Biochemist: This site on ribosome maturation factor RimP from Chitinophagaceae combines a strand edge, a helix and several acidic side chains. How does a binder satisfy those polar groups while displacing their water?

The target is: MSDTLEKIKAFTEPLLEGTDIFIVNIKIKPTNNIKLFLDSDTGLSVDKSVRVNRKLYHLIEESGMFPDGDFSLEVSSPGVDEPLGSWRQYKKNVGRTVLVTNNENAEQTGVLKEVSEEKIVLEVKIPKKKETQIVEIPFSDIKSTVVQIIF

The 88-residue starting minibinder is: RRFRVYMFRFLVRYPPPGEGSGETEEELEERIRRLARRRIRRILRDNGLADVERFERLLEDQIDRNVREAARSGGRYHFRLRLEYEED

Backbone model:
């Protein structure tokens, strides 16, 4: 993790203390385009995002890490159709149907039943049966997981 | 829908009026505005904000304030722009 990324994380974490907001990901793109992806257990509001953006921007500016350089700070939520990016997002979605793509591009659809630090547990329908089966997938085997929207 | 909140900071350099140019403050502001808009358009595109005309309209009041301050700043100024945007 770069020194800049570590500093951004260190500035951000105290701003989230006492809230249900958590960091999904931090990306820094050329030229100093900082992208802070946040989520919350109850739903991230625009107002909360503006507050974090304003406070974090102030900390970045005061720190002098970009004294003469350009930078931008984006604070955003992930879309509902975007892949899950953290284990906390996985835990938030327990009980929902997900599509898991493994590293060999094989797809598995099932209800997310459990999430641990090492793996997820899906309940998957057995073809032509009412019974279901349990499938355990280590995070190391997962390329992406997307929540399925049910109409 | 997905929303994004941005803060942009960027430096605009603009040489002072040349000797004998006769450039008014209003003309200087317009020159600074043109330079800033070029930078803003690039920044918007680099952040994936393709509808540049829409976002420039949303930023117009902020651009005006930064331009007026820049005109009194002697050839360089850090623009600070805030954008709140919700995807359709």
């Amino acid at each position: 993790m770069s020194d800049t990324l570590e500093k951004i994380k260190a500035f951000t974490e105290p701003l989230l203390e006492g809230t249900d907001i958590f960091i999904v990901n931090i990306k820094i793109k050329p030229t100093n385009n900082i992208k802070l992806f946040l989520d919350s257990d109850t739903g991230l509001s625009v107002d909360k995002s503006v507050r974090v953006n304003r406070k974090l921007y102030h900390l970045i500016e005061e720190s002098g890490m970009f004294p003469d350089g350009d930078f931008s700070l984006e604070v955003s939520s992930p879309g509902v159709d975007e892949p899950l990016g953290s284990w906390r997002q996985y835990k938030k979605n327990v009980g929902r149907t997900v599509l898991v793509t493994n590293n060999e591009n094989a797809e598995q659809t099932g209800v997310l039943k459990e999430v641990s630090e090492e793996k997820i547990v899906l309940e998957v329908k057995i073809p032509k049966k009412k019974e279901t089966q349990i499938v355990e997938i280590p995070f190391s085997d997962i390329k992406s997981t997307v929540v399925q929207i049910i109409f | 829908r997905r929303f994004r909140v941005y803060m942009f900071r960027f430096l605009v350099r603009y040489p002072p009026p040349g000797e004998g140019s006769g450039e008014t403050e209003e003309e200087l502001e317009e020159r600074i505005r043109r330079l800033a808009r070029r930078r803003i358009r690039r920044i918007l595109r680099d952040n994936g904000l393709a509808d540049v005309e829409r976002f420039e309209r949303l930023l117009e009041d902020q651009i005006d304030r930064n331009v007026r301050e820049a005109a009194r700043s002697g050839g360089r100024y850090h623009f600070r722009l805030r954008l709140e945007y919700e995807e359709d």

Structural biologist: Its first strand pairs with that edge: binder V5, M7 and R9 make backbone hydrogen bonds to target V75, L73 and F71. All structures and mutation effects here come from computation, not experiment.

Biochemist: What does L11V do in that first strand?

Structural biologist: It is predicted to weaken binding greatly. Both leucine and the shorter, beta-branched valine hydrogen-bond through their backbone to target D70, so the contacts don't explain the loss. The starting design remains the current lead.

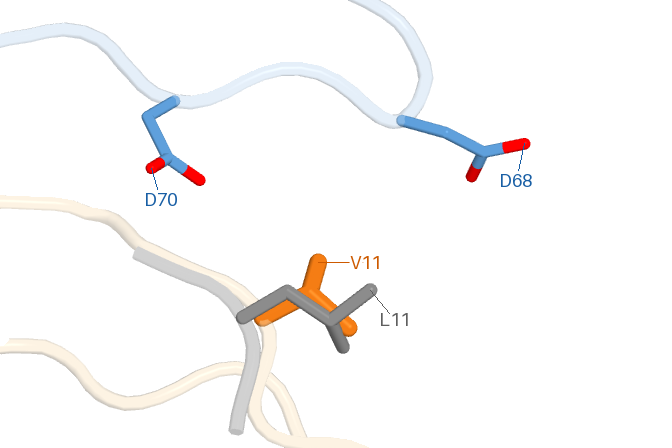
L11V beside target D68 and D70, with the old side chain gray, the new one orange and target residues blue. Throughout, dashed lines are the polar contacts of just the one model drawn; the text counts only contacts that most of the models share.

Biochemist: And E84I, in the second strand?

Structural biologist: This variant is predicted to bind better and becomes the current lead. Both side chains rest against V50 on the target helix. Isoleucine probably suits that nonpolar neighbor better than a carboxylate, which is costly to shield from water.

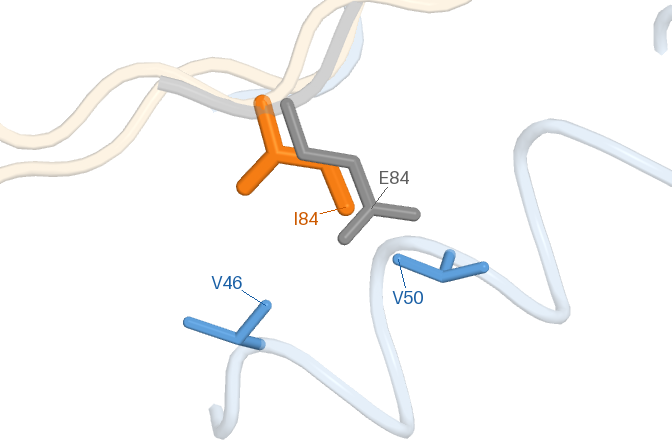
E84I near target V46 and V50.

Biochemist: What about R9Q in the first strand with D46E in the first helix?

Structural biologist: The pair is predicted to strengthen binding and is carried forward. Glutamine gives up arginine's salt bridge to target E61 but gains a hydrogen bond to target Y57, keeping the bonds to the target backbone at G69 and F71. Binder residue 46 only grazes the target either way. The new bond may help, but neither mutation is isolated.

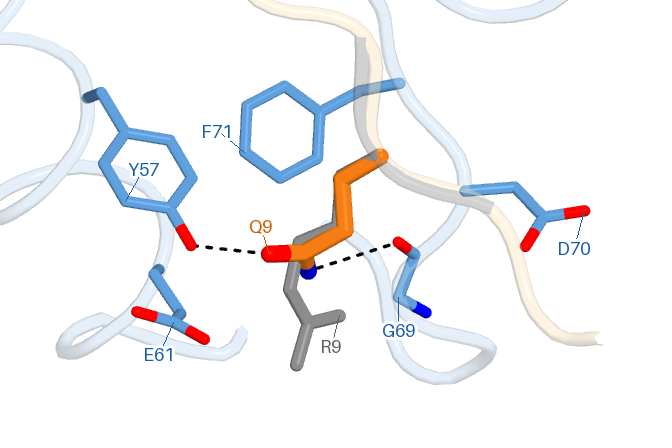
R9Q among target Y57, E61, G69, D70 and F71.

Biochemist: How does V5L fare in the first strand?

Structural biologist: It is predicted to be very damaging and is dropped. Valine nestles against target S49, V50 and N53. Leucine also reaches target V75, but the hydrogen bond to target N53 disappears. Binder R4 loses its salt bridge to target E74, and binder I84 leaves target V50. The extra bulk may push the surfaces apart.

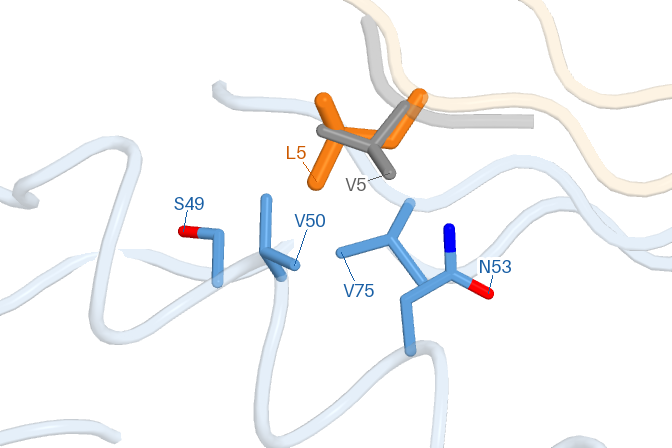
V5L with target S49, V50, N53 and V75.

Biochemist: What happens with I84E?

Structural biologist: This reversal is predicted to bind far worse, so isoleucine stays. Glutamate leaves target V50 and merely brushes target V46, while binder V5 loses contact with target S49. That supports a preference for nonpolar chemistry here.

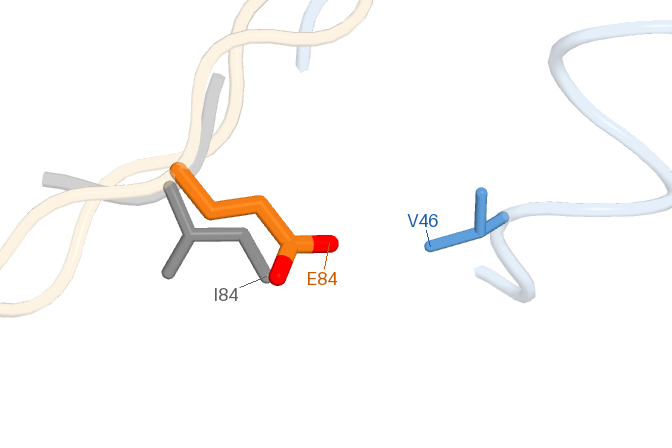
I84E near target V46, with the old binder laid onto the new pose.

Biochemist: And V52I, in the second helix?

Structural biologist: It is predicted to be tolerated, with essentially no change. Neither side chain holds a lasting target contact. A hydrogen bond appears between binder E46's backbone and target N33 without evident benefit, and the current lead stands.

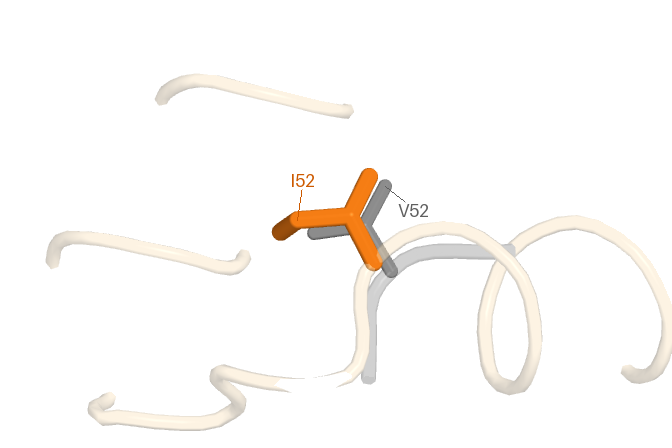
V52I, with no target residue close enough to be drawn.

Biochemist: What does V5Y do?

Structural biologist: It underperforms badly in silico, so valine stays. Tyrosine preserves the backbone hydrogen bonds but loses contact with target S49, and binder F3 comes away from target L44, S45 and S49. Together with V5L, this suggests little room beside the target helix.

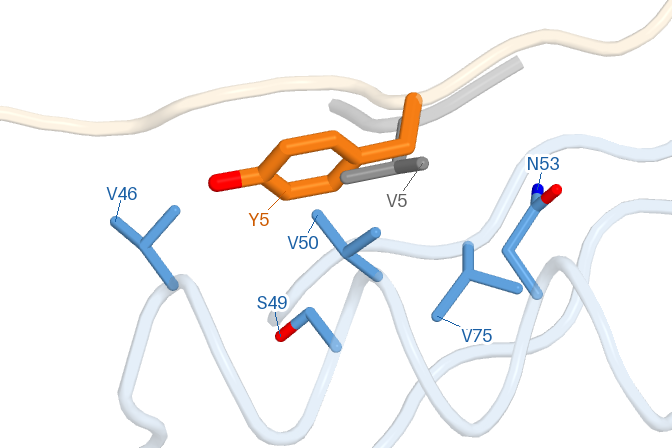
V5Y with target V46, S49, V50, N53 and V75.

Biochemist: How about Y6I and R13L, both in the first strand?

Structural biologist: The variant is predicted to bind much worse and is set aside. Isoleucine lies against target E74 as tyrosine does, and binder residue 13 has no stable target contact in either form. Binder R4 now sits near target K35, so repulsion between positive charges might contribute, but the two mutations' effects can't be separated.

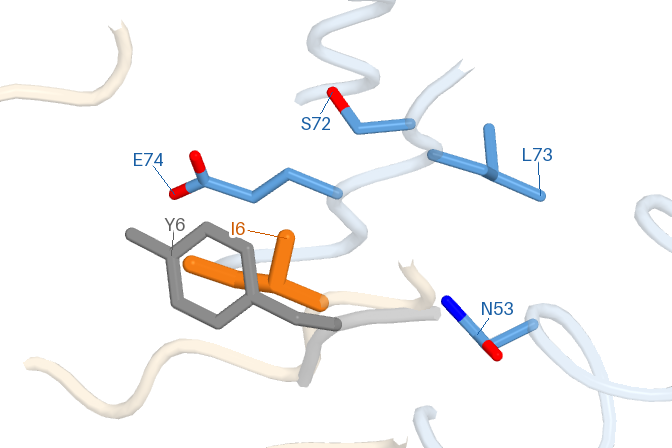
Y6I near target N53, S72, L73 and E74.

Biochemist: And F8M with Q9R, along the same strand?

Structural biologist: They are predicted to weaken binding sharply and are not kept. In the current lead, binder F8 covers target S72 and binder Q9 hydrogen-bonds to target Y57. The variant has no reliable modelled placement, so its contacts are unknown. Arginine fits at binder position 9 in the starting design, which casts suspicion on F8M without proving it responsible.

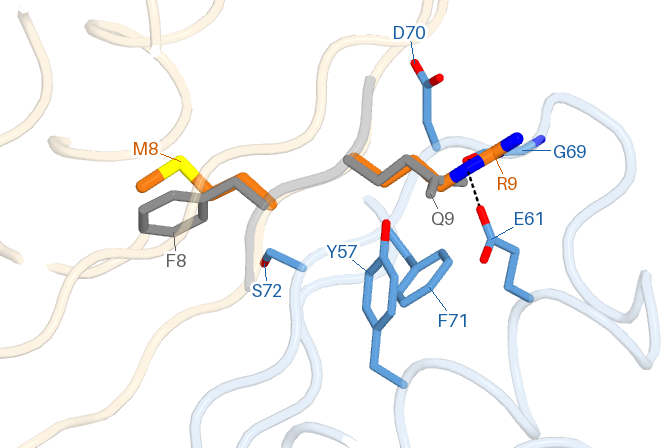
Q9R and F8M with target Y57, E61, G69, D70, F71 and S72.

Biochemist: What about N47W in the first helix?

Structural biologist: It is predicted to be highly damaging, so asparagine stays. That residue only skims target N33, K35 and S72. A bulky indole may not fit at this margin, though the variant's pose is too uncertain to show a clash.

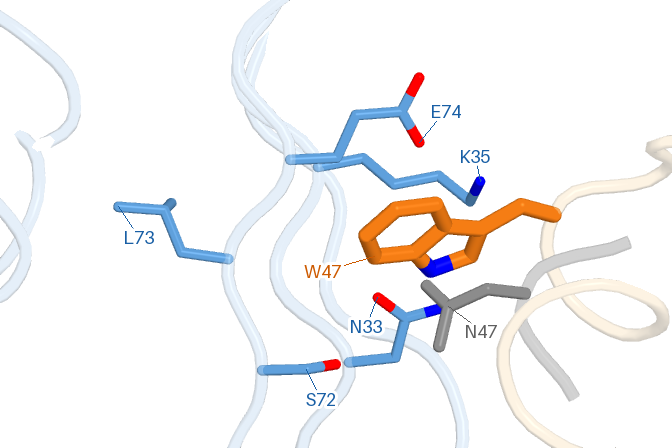
N47W near target N33, K35, S72, L73 and E74.

Biochemist: What comes of Y6E and F8H, plus R80Q in the second strand?

Structural biologist: This variant underperforms heavily in silico and is discarded. In the current lead, the two rings lie against target E74 and S72, while binder R80 hydrogen-bonds to target Y57 and forms a salt bridge with target E61. No dependable pose emerges. Placing an acid beside target E74 and removing a positive partner for target E61 are both plausible costs.

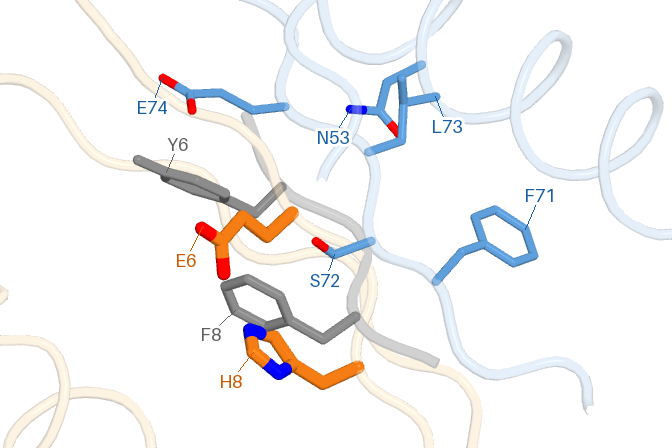
Y6E and F8H with target N53, F71, S72, L73 and E74.

Biochemist: And H78Y with R80P, both in the second strand?

Structural biologist: Predicted binding is far weaker, leaving the current lead in place. Binder H78 ordinarily touches target G69 and hydrogen-bonds to target D68's backbone; the new contacts can't be trusted. Proline removes both arginine's charge and a backbone NH, so it could disturb the binder's sheet as well as the interface. Tyrosine's share is unknown.

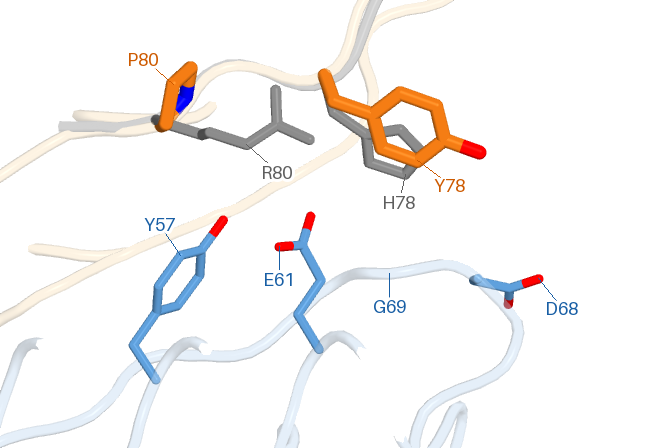
H78Y and R80P near target Y57, E61, D68 and G69, with the variant laid onto the earlier design's pose.

Biochemist: How do R4L, E46D and R80L behave together?

Structural biologist: They are predicted to bind much worse and are not retained. Leucines cannot reproduce the arginines' salt bridges to target E74 and E61, whereas binder E46 has only glancing contacts to lose. Lost charge pairing is a reasonable inference, but there is no credible pose to confirm it.

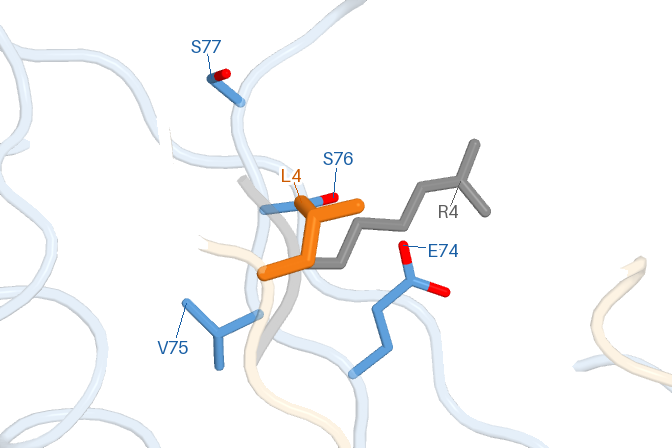
R4L near target E74, V75, S76 and S77, with the variant laid onto the earlier design's pose.

Biochemist: What does F10Y do in the first strand?

Structural biologist: It is predicted to be roughly neutral, and phenylalanine stays. Either ring makes only faint contact with target G69 and D70, so the hydroxyl apparently adds little. Binder R4 loses its salt bridge to target E74, suggesting that this bridge is dispensable.

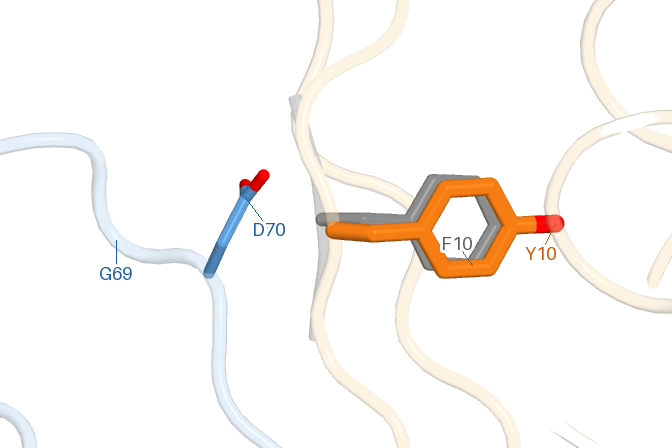
F10Y beside target G69 and D70.

Biochemist: And Y6L, E46D and H78V?

Structural biologist: The combination is predicted to be strongly damaging and is dropped. The binder sits differently. Leucine only grazes target E74, V75 and S76; binder residue 46 shifts its light contact from target T31 and N33 to K35; and valine meets target Y57 rather than the target loop at D68 and G69. No single mutation can be blamed.

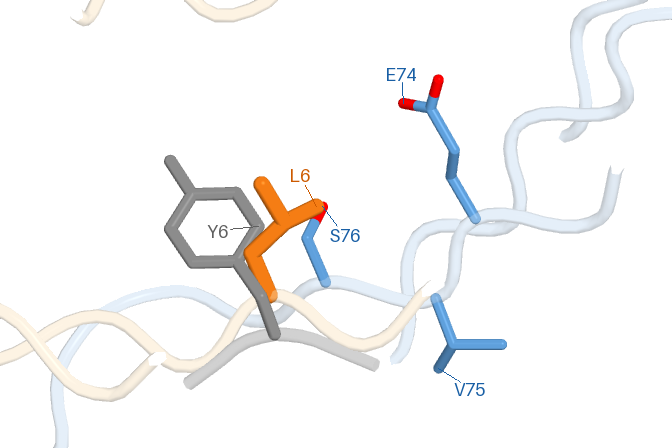
Y6L near target E74, V75 and S76, with the old binder laid onto the new pose.

Biochemist: What about L11V with Y14V in a loop and F55A in the second helix?

Structural biologist: This variant outperforms the current lead in silico and replaces it. Binder V11 keeps the backbone hydrogen bond to target D70 and adds contact with target G69. Binder positions 14 and 55 have no persistent target contact before or after. Elsewhere, target E74 gains a hydrogen bond from binder Y6 and loses its salt bridge with binder R4. Binder F3 leaves target L44, and binder H78 loses its bond to target D68.

L11V alone is predicted to be very damaging in the starting design, so its effect may depend on the accompanying or earlier mutations, or be outweighed by those at 14 and 55.

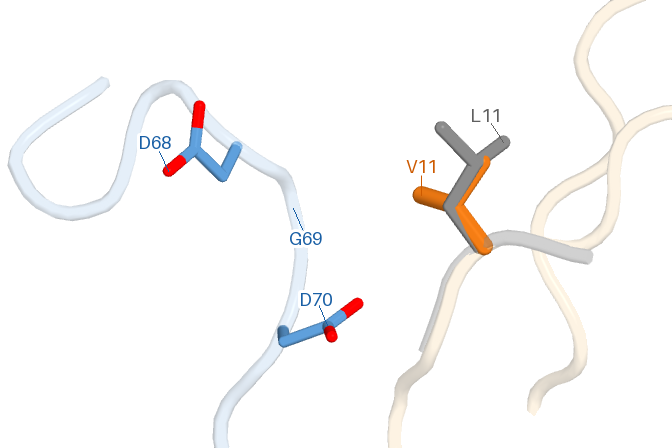
L11V with target D68, G69 and D70.

Biochemist: Which design is best overall?

Structural biologist: That one, carrying R9Q, L11V, Y14V, D46E, F55A and E84I. It is predicted to bind far better than the start, with a confidently modelled interface.

Its sequence is: RRFRVYMFQFVVRVPPPGEGSGETEEELEERIRRLARRRIRRILRENGLADVERAERLLEDQIDRNVREAARSGGRYHFRLRLIYEED

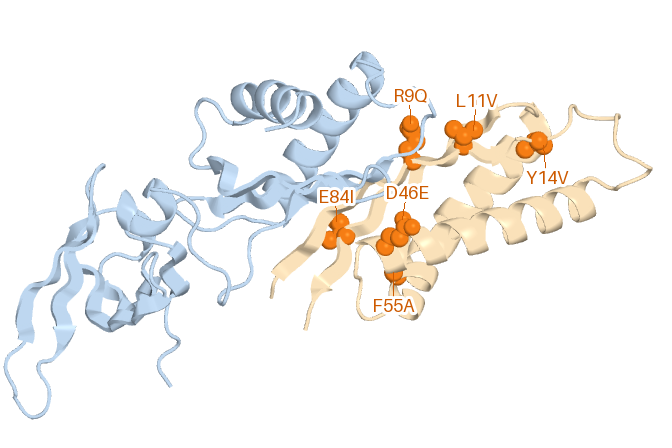
The whole final complex, with the target pale blue, the binder pale orange and side chains that differ from the start as orange spheres.

Biochemist: So what does this target want from a binder?

Structural biologist: The predictions favor a strand pairing through binder positions 5, 7 and 9 with target V75, L73 and F71. The clearest side-chain preferences face the target helix around V50: compact valine at binder position 5 and nonpolar isoleucine at 84.

The favored design also surrounds target Y57 with binder M7 and the hydrogen-bonding Q9 and R80, pairs binder R80 and R39 with target E61 and D70, and lays the binder's aromatic Y6 and F8 over target E74 and S72. Those choices are less certain, resting on combined mutations or on contacts alone.

On the binder, the predictions argue against larger residues at 5, glutamate at 84 and tryptophan at 47, and more tentatively against giving up Y6, F8 or the positive charge at 80.